# Nanobody replacements at a helical site on a fluke globin

A helix-borne glutamate, approached by several residues of the starting nanobody, was the most distinctive feature of this site on the globin of Isoparorchis hypselobagri.

Target sequence: VLTKDEFDSLLHELDPKIDTEEHRMELGLGAYTELFAAHPEYIKKFSRLQEATPANVMAQDGAKYYAKTLINDLVELLKASTDEATLNTAIARTATKDHKPRNVSGAEFQTGEPIFIKYFSHVLTTPANQAFMEKLLTKIFTGVAGQL

Starting nanobody: QVQLVESGGGLVQAGGSLRLSCAASGRTSSVAAYGWFRQAQGKEREFVATINFISGVTYYTNSVKGRFTISRDDATNTVYLQMNSLKPEDTAIYYCAAITPGRLYAFRDAKKYAYWGQGTQVTVSS

Modelled complex:
């Protein structure tokens, strides 16, 4: 978990990048750009992307939906990040809501983990905030993988 | 707050090779990808190549595939464009650019890049 000071510092820098629906969508699209660049075979695991190709995936309405969902889930996990029990509950909800119904294995989920951790750490420019994000996302992805 | 300085341009005969360099400094930890764009006289700046910071995956415009290679040296924070089998139509000012995570999805669009070098001239004679 993050301390309150760590959370406040992280959110202060992050907020201008997630303060509108469009900013959230664009940030999430960047994350999926990196994921699908490394793992184009994952595109078909997403039910709204069944007609997508690596070349056209970022223009699809499905990709925009998943990008917004990713950032909205991240924001809710950040809000829970200063309390261990609250964070663990939010992690379990994320795993159940988004990943278990699609039969995503913990191993498959963990393949994307380093990509997302590095991507979201690079959203921040302050080295301390990059480390706070990395610490938090490592805990989150480990917890989600354990529930799958 | 990323500074980009290109070098390596010049005059070369058709069929020849050049290697462009782009030294990046400043807050490079915020960069999601580096790209090369080019602008021929009287034309708009066009996408040439990118390299994603995290995945290392590269993209090229069709006219340069198989001839140009983008690469990155992490130790020196330098991006390269190896240009082989050069043609007169490759004549342009070549620009190094850097894009941030929030814009990465549009890495082919010059208008989405936050940081730009001053450019280096490449001239390919027949």
């Amino acid at each position: 978990v993050l301390t309150k000071d760590e959370f406040d510092s992280l959110l202060h820098e992050l907020d201008p990048k997630i303060d509108t629906e469009e900013h959230r969508m664009e940030l999430g699209l960047g994350a999926y750009t990196e994921l699908f660049a490394a793992h184009p075979e994952y595109i078909k695991k997403f039910s709204r992307l069944q007609e997508a190709t690596p070349a056209n995936v970022m223009a699809q309405d499905g990709a925009k939906y998943y990008a917004k969902t990713l950032i909205n889930d991240l924001v809710e996990l950040l809000k829970a990040s200063t309390d261990e029990a609250t964070l663990n509950t939010a992690i379990a909800r994320t795993a159940t809501k988004d990943h278990k119904p699609r039969n995503v294995s913990g191993a498959e989920f963990q393949t994307g983990e380093p990509i997302f951790i590095k991507y979201f750490s690079h959203v921040l420019t302050t080295p301390a905030n990059q480390a706070f994000m990395e610490k938090l996302l490592t805990k989150i992805f480990t917890g989600v993988a354990g529930q799958l | 707050q990323v500074q980009l300085v290109e070098s390596g341009g010049g005059l070369v005969q058709a069929g020849g090779s050049l290697r462009l360099s782009c030294a990046a400094s400043g807050r490079t930890s915020s960069v999601a990808a580096y790209g090369w764009f080019r602008q021929a006289q009287g034309k708009e700046r066009e996408f040439v190549a990118t390299i994603n910071f995290i995945s290392g995956v590269t993209y090229y415009t069709n006219s340069v595939k198989g001839r140009f290679t983008i690469s990155r040296d992490d130790a020196t924070n330098t991006v390269y464009l190896q240009m082989n089998s050069l043609k007169p139509e490759d004549t342009a000012i070549y620009y190094c650019a850097a894009i941030t995570p929030g814009r990465l999805y549009a890495f082919r669009d010059a208008k989405k890049y936050a940081y730009w070098g001053q450019g280096t001239q490449v001239t390919v004679s027949s």

All structures and binding effects described here were computed, and none was measured. Numbering is sequential along each chain and follows no antibody scheme.

The binder's CDR2 gathered around that glutamate, Glu34, while CDR3 spanned the target's Glu26 and Tyr119, and CDR1 reached its Thr125. Each mutant was built from, and compared with, the best design so far, called the parent.

## 1. Binder positions 59 and 105

Tyr59→Ile with Tyr105→His was flagged for lower predicted affinity. Tyr59, in CDR2, had only grazed the target's Ala37, whereas Tyr105, in CDR3, had hydrogen-bonded to its Glu26 and rested against Leu29. The shorter histidine may have fallen short, but the mutant could not be placed reliably.

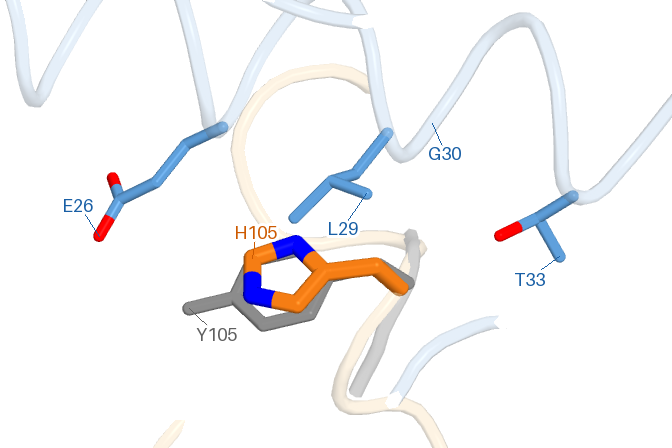
Tyr105→His near Glu26 and Leu29, with the old side chain gray, the new one orange and target residues blue. Here and below, any dashes link polar atoms that lie close in one sampled model; the discussion ignores those that don't recur across predictions.

## 2. Binder positions 27 and 103

Arg27→Thr with Arg103→Asp was predicted to be strongly affinity-lowering. Arg27, in CDR1, had hydrogen-bonded to the target's Thr125, and Arg103, in CDR3, had formed a salt bridge with its Glu26. No dependable pose emerged, though an aspartate facing that glutamate would plausibly be repelled.

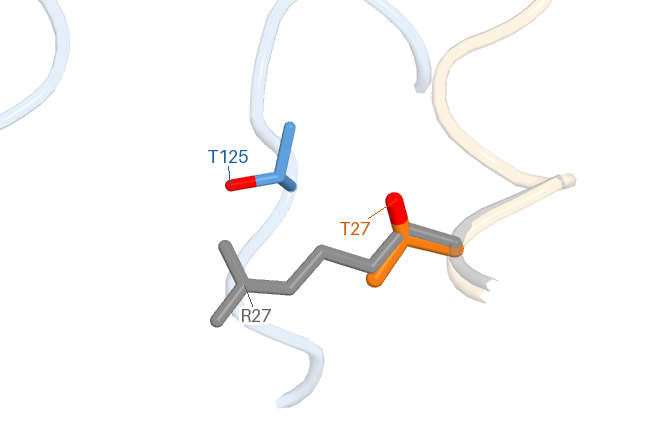
Arg27→Thr beside the target's Thr125, with the mutant laid onto the parent's pose.

## 3. Binder positions 32 and 57

Ala32→Pro with Val57→Ile appeared, in the model, to impair binding severely. Ala32, in CDR1, had skimmed the target's Glu34, and Val57, in CDR2, had leaned on its Ala37. Proline may have distorted the loop, or isoleucine crowded the helix; the uncertain structure could not distinguish these.

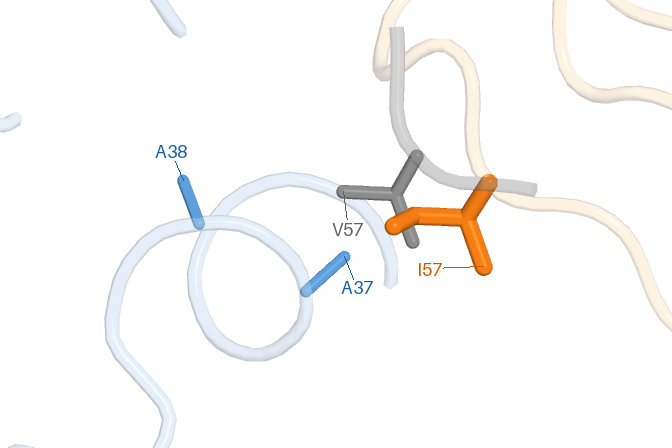
Val57→Ile near the target's Ala37 and Ala38.

## 4. Binder positions 53 and 105

Phe53→Tyr with Tyr105→Gln gave a binder predicted to be looser than the parent. Phe53, in CDR2, had lain against the target's His122. Glutamine can hydrogen-bond but lacks the broad ring that Tyr105 had set against the target's Glu26 and Leu29. With the pose unresolved, neither replacement could be singled out.

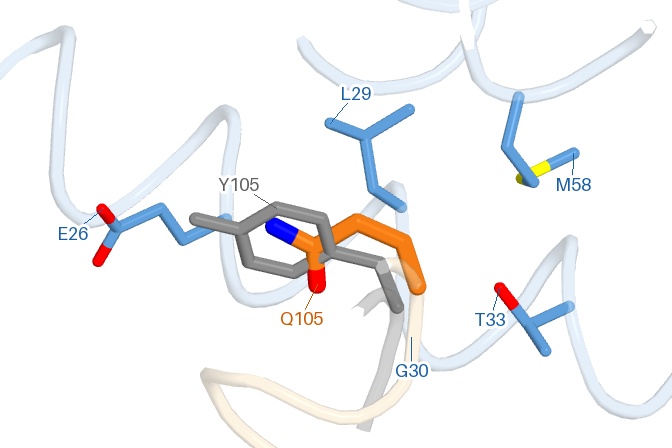
Tyr105→Gln with the target's Glu26, Leu29 and Thr33.

## 5. Binder positions 53 and 104

Phe53→Trp with Leu104→Ile left predicted affinity about level. Trp53 found no stable contact, and Ile104, in CDR3, kept the target's Gly30 but left Thr33 and Glu34. The binder also lost Asn52's packing and Ser55's backbone hydrogen bond with Glu34, and Arg27's bond to Thr125. Compensation may have come from its Ile54 reaching the target's His122 and its Lys112 pairing with Glu26. The parent was retained.

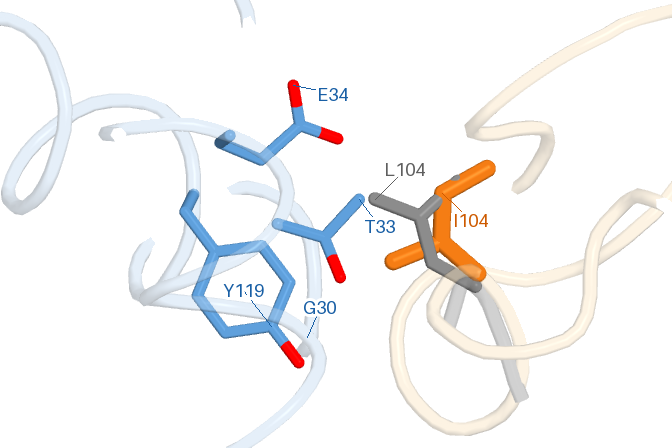
Leu104→Ile among the target's Gly30, Thr33, Glu34 and Tyr119.

## 6. Binder positions 52 and 101

Asn52→Asp with Pro101→Gly was classed as affinity-lowering in the prediction, with no trustworthy pose. Asn52, in CDR2, had hydrogen-bonded to the target's Glu34, so aspartate probably brought like charges together. Pro101, in CDR3, had nestled against the target's Tyr119, His122 and Val123, its backbone hydrogen-bonded to Tyr119. Glycine removed both that ring and its rigidity.

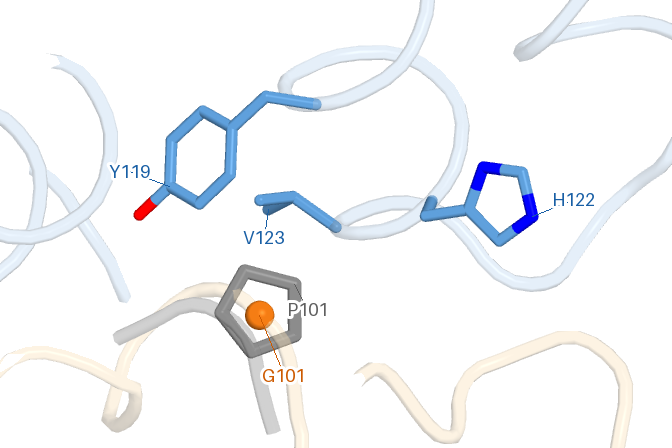
Pro101→Gly facing the target's Tyr119, His122 and Val123.

## 7. Binder positions 54 and 102

Ile54→Val with Gly102→Ala appeared to improve modelled binding greatly. Val54, in CDR2, kept isoleucine's backbone hydrogen bond to the target's Glu34 and its fit among Glu34, Ile115, Lys118 and Tyr119. Ala102, in CDR3, still only brushed the target, while the binder's Phe53 gained contact with Lys118.

These contacts hardly explained so large a gain; a snugger CDR2 or a stiffer CDR3 might have contributed. This mutant became the parent.

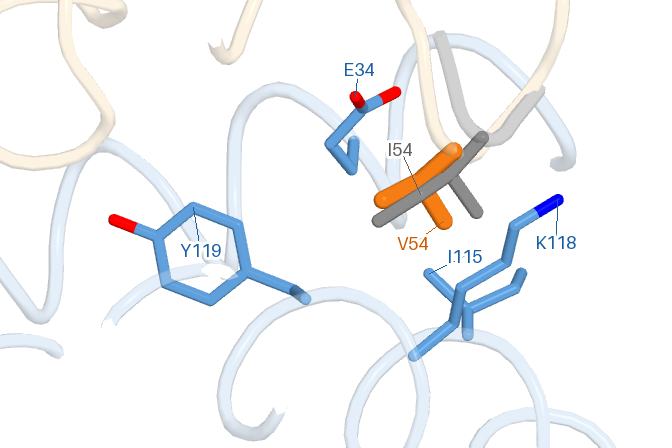
Ile54→Val among the target's Glu34, Ile115, Lys118 and Tyr119.

## 8. Binder positions 30 and 103

Ser30→Gly with Arg103→Gly was expected to bind more tightly than the parent. Position 30, in CDR1, remained marginal to the target's His122 and Thr125. Gly103 gave up the salt bridge to the target's Glu26, but the binder's Lys112 took it over, and Leu104 reached the target's Tyr119.

Glycine may have let CDR3 settle differently. Arg103 was thus dispensable here, suggesting that mutant 2 suffered from its added acid or its other replacement. Both glycines were carried forward.

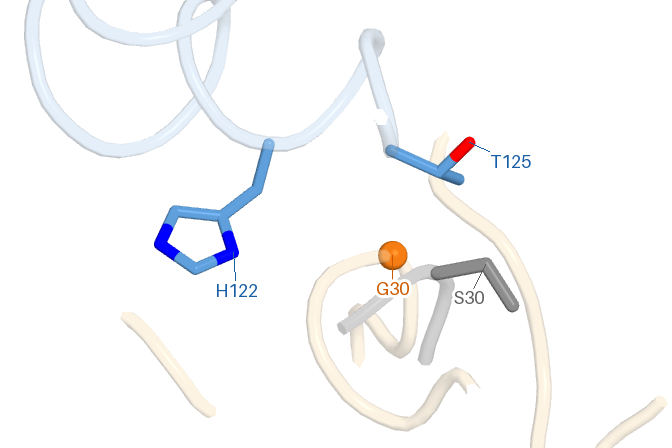
Ser30→Gly near the target's His122 and Thr125.

## 9. Binder positions 54 and 57

Val54→His with Val57→Leu sent predicted affinity sharply down. The nanobody adopted a different pose: His54 left the target's Glu34 and Tyr119 and merely grazed Thr125, while Leu57 moved from Ala37 to Ser121 and His122. A polar ring was probably a poor fit for the space valine had filled.

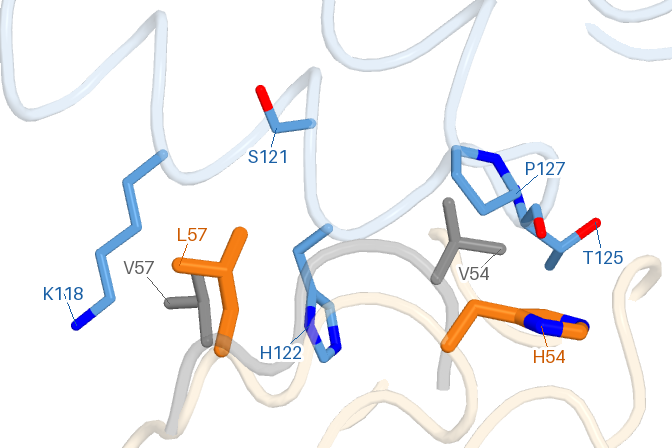
Val54→His and Val57→Leu near the target's Ser121, His122 and Thr125, with the old binder laid onto the new pose.

## 10. Binder positions 54 and 101

Val54→Arg with Pro101→Leu was predicted to be heavily affinity-lowering, and its placement was unreliable. Both original residues had sat against the target's Tyr119. Arginine would bring bulk and positive charge beside the target's Lys118, and leucine would relax the backbone that had hydrogen-bonded to Tyr119. Either could have been responsible.

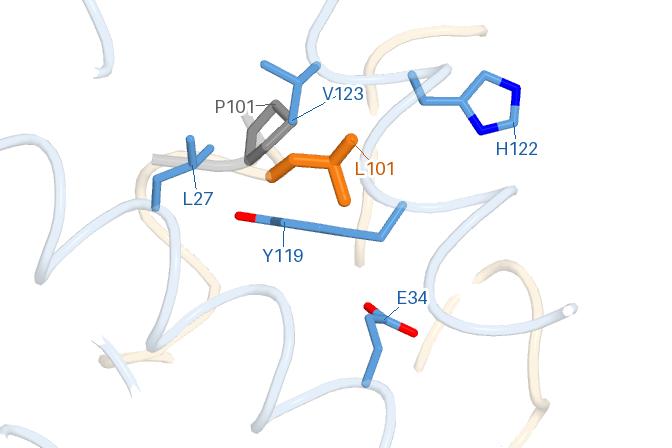
Pro101→Leu with the target's Tyr119, His122 and Val123.

## 11. Binder positions 30 and 104

Gly30→Phe with Leu104→Asp appeared to weaken computed binding substantially, leaving no credible pose. Leu104 had covered the target's Gly30, Thr33, Glu34 and Tyr119, so aspartate likely traded a nonpolar contact for repulsion from Glu34. The large ring at binder position 30 may also have lacked room.

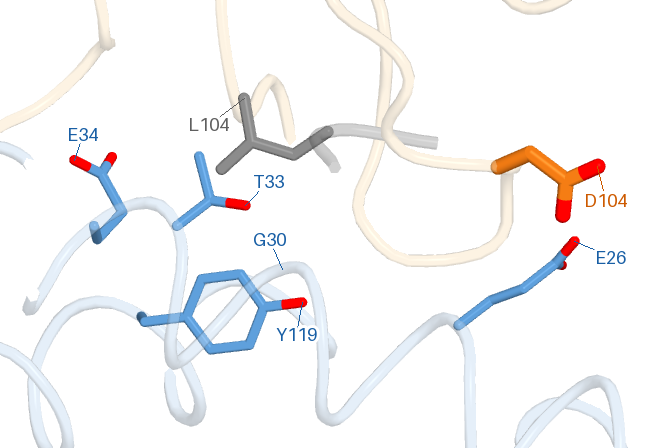
Leu104→Asp near the target's Gly30, Glu34 and Tyr119, with the mutant laid onto the parent's pose.

## 12. Binder position 53

Phe53→Val alone gave a binder predicted to be far looser than the parent. Valine did not maintain the ring's contacts with the target's Lys118 and His122. The binder's Asn52 and Val54 also lost their packing against Glu34, and Val54 its backbone hydrogen bond. Since tryptophan had been tolerated in mutant 5 without steady contact, a large ring may matter partly by shaping CDR2.

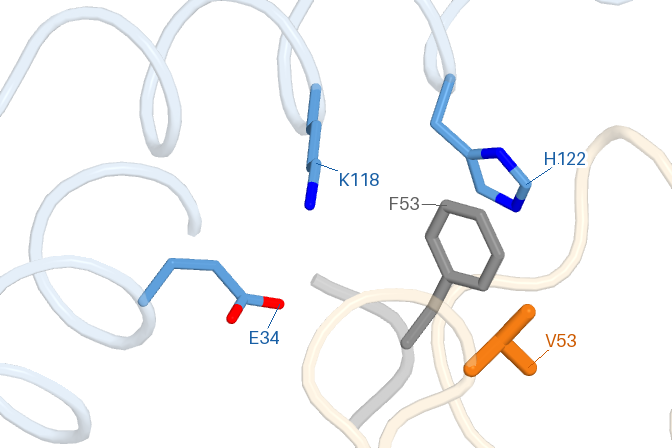
Phe53→Val with the target's Glu34, Lys118 and His122.

## 13. Binder positions 55 and 105

Ser55→Lys with Tyr105→Ala was flagged for a steep fall in predicted affinity. Ser55, in CDR2, had hydrogen-bonded to the target's Glu34 through backbone and side chain. Despite its complementary charge, lysine lay against Ala38 and Ile115 instead, and the binder's Val54 lost its bond to Glu34 too. Ala105 kept the target's Leu29 but released Glu26, so both acidic anchors were probably weakened.

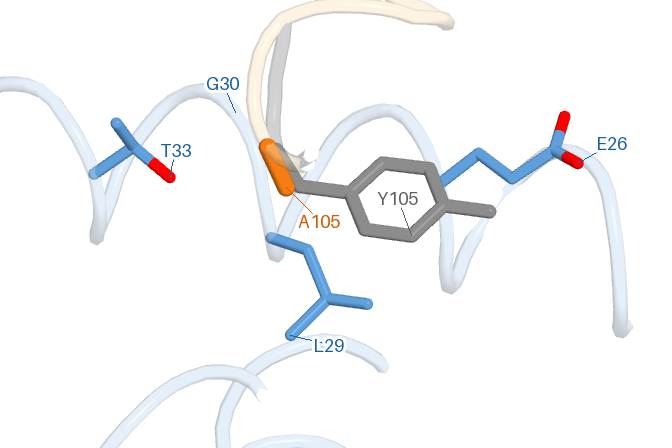
Tyr105→Ala near the target's Glu26 and Leu29.

## 14. Binder positions 27 and 29

Arg27→Lys with Ser29→Asn, both in CDR1, was predicted to be affinity-preserving. Arg27 had only skimmed the target's Thr125 in this parent, and lysine made no lasting contact. Asn29 kept serine's hydrogen bond to the Thr125 backbone, lay against that residue and added a backbone bond to the target's His122. The additions brought no net benefit, and the parent stayed.

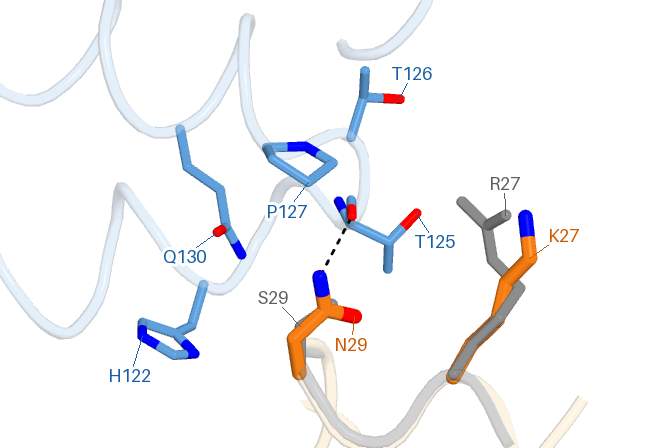
Ser29→Asn and Arg27→Lys near the target's His122, Thr125 and Pro127.

## 15. Binder position 29

Ser29→Leu appeared to have little effect on modelled binding. Leucine exchanged the hydrogen bond to the target's Thr125 for a backbone bond to His122 and contact with Pro127 and Gln130, while the binder's Phe107 left the target's Thr33. This edge seemed to accept polar and nonpolar side chains alike, and Ser29 was kept.

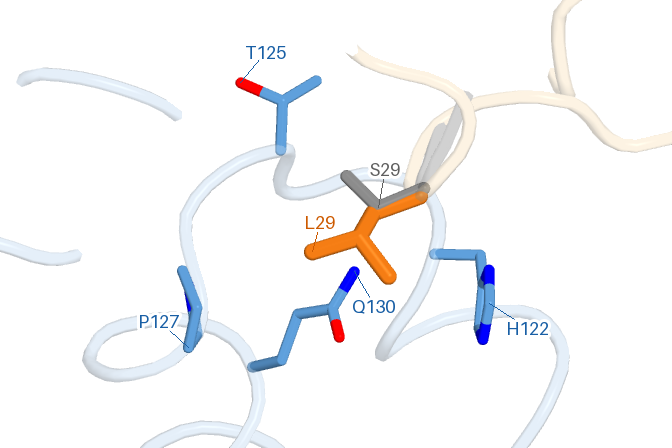
Ser29→Leu among the target's His122, Thr125, Pro127 and Gln130.

## 16. Binder position 52

Asn52→Leu was predicted to bind more tightly than the parent. Leucine surrendered the hydrogen bond to the target's Glu34 but still lay against it. With the binder's Val54 and Ser55 already bonding to that glutamate, nonpolar cover may have been worth more than another polar partner. The replacement was kept.

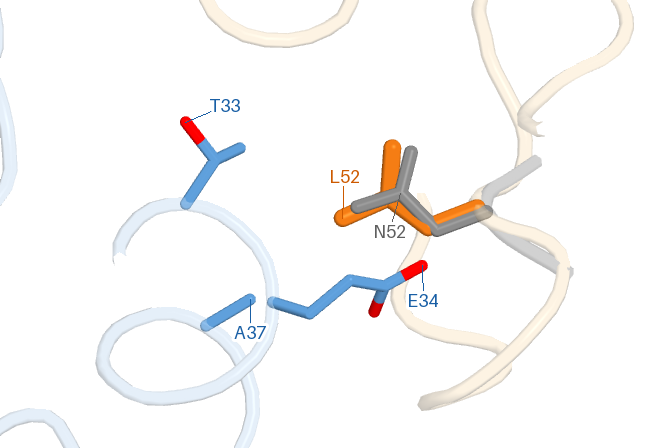
Asn52→Leu beside the target's Thr33, Glu34 and Ala37.

## The resulting design

Mutant 16 was the best overall, carrying Ser30→Gly, Asn52→Leu, Ile54→Val, Gly102→Ala and Arg103→Gly. It was predicted to bind far better than the starting nanobody, with a confidently modelled interface.

Final nanobody: QVQLVESGGGLVQAGGSLRLSCAASGRTSGVAAYGWFRQAQGKEREFVATILFVSGVTYYTNSVKGRFTISRDDATNTVYLQMNSLKPEDTAIYYCAAITPAGLYAFRDAKKYAYWGQGTQVTVSS

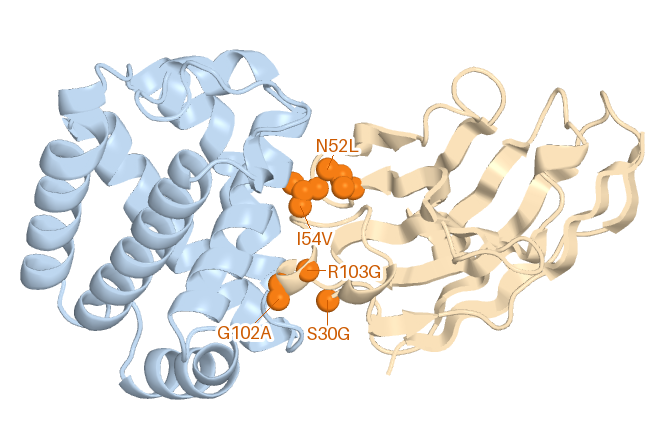
The final complex, with the target pale blue, the binder pale orange and side chains that differ from the start as orange spheres.

## What this target wants

The predictions favored a CDR2 fitted closely around the target's Glu34: leucine at binder position 52, a compact aliphatic residue at 54, and serine at 55, the last two supplying hydrogen bonds. They also favored a large ring at 53, with phenylalanine lying against the target's Lys118 and His122, and valine at 57 against its Ala37.

In CDR3, the preferred arrangement set the binder's Pro101 and Leu104 against the target's Tyr119, with Tyr105 and Lys112 engaging Glu26 and small residues at 102 and 103. Binder positions 27 and 29 looked permissive.

The predictions argued against acids near the target's Glu26 or Glu34, bulky polar residues at binder positions 54 and 55, and removing the rings at 53, 101 or 105. Of these warnings, only the one for position 53 rested on a single replacement; the others were inferred from pairs.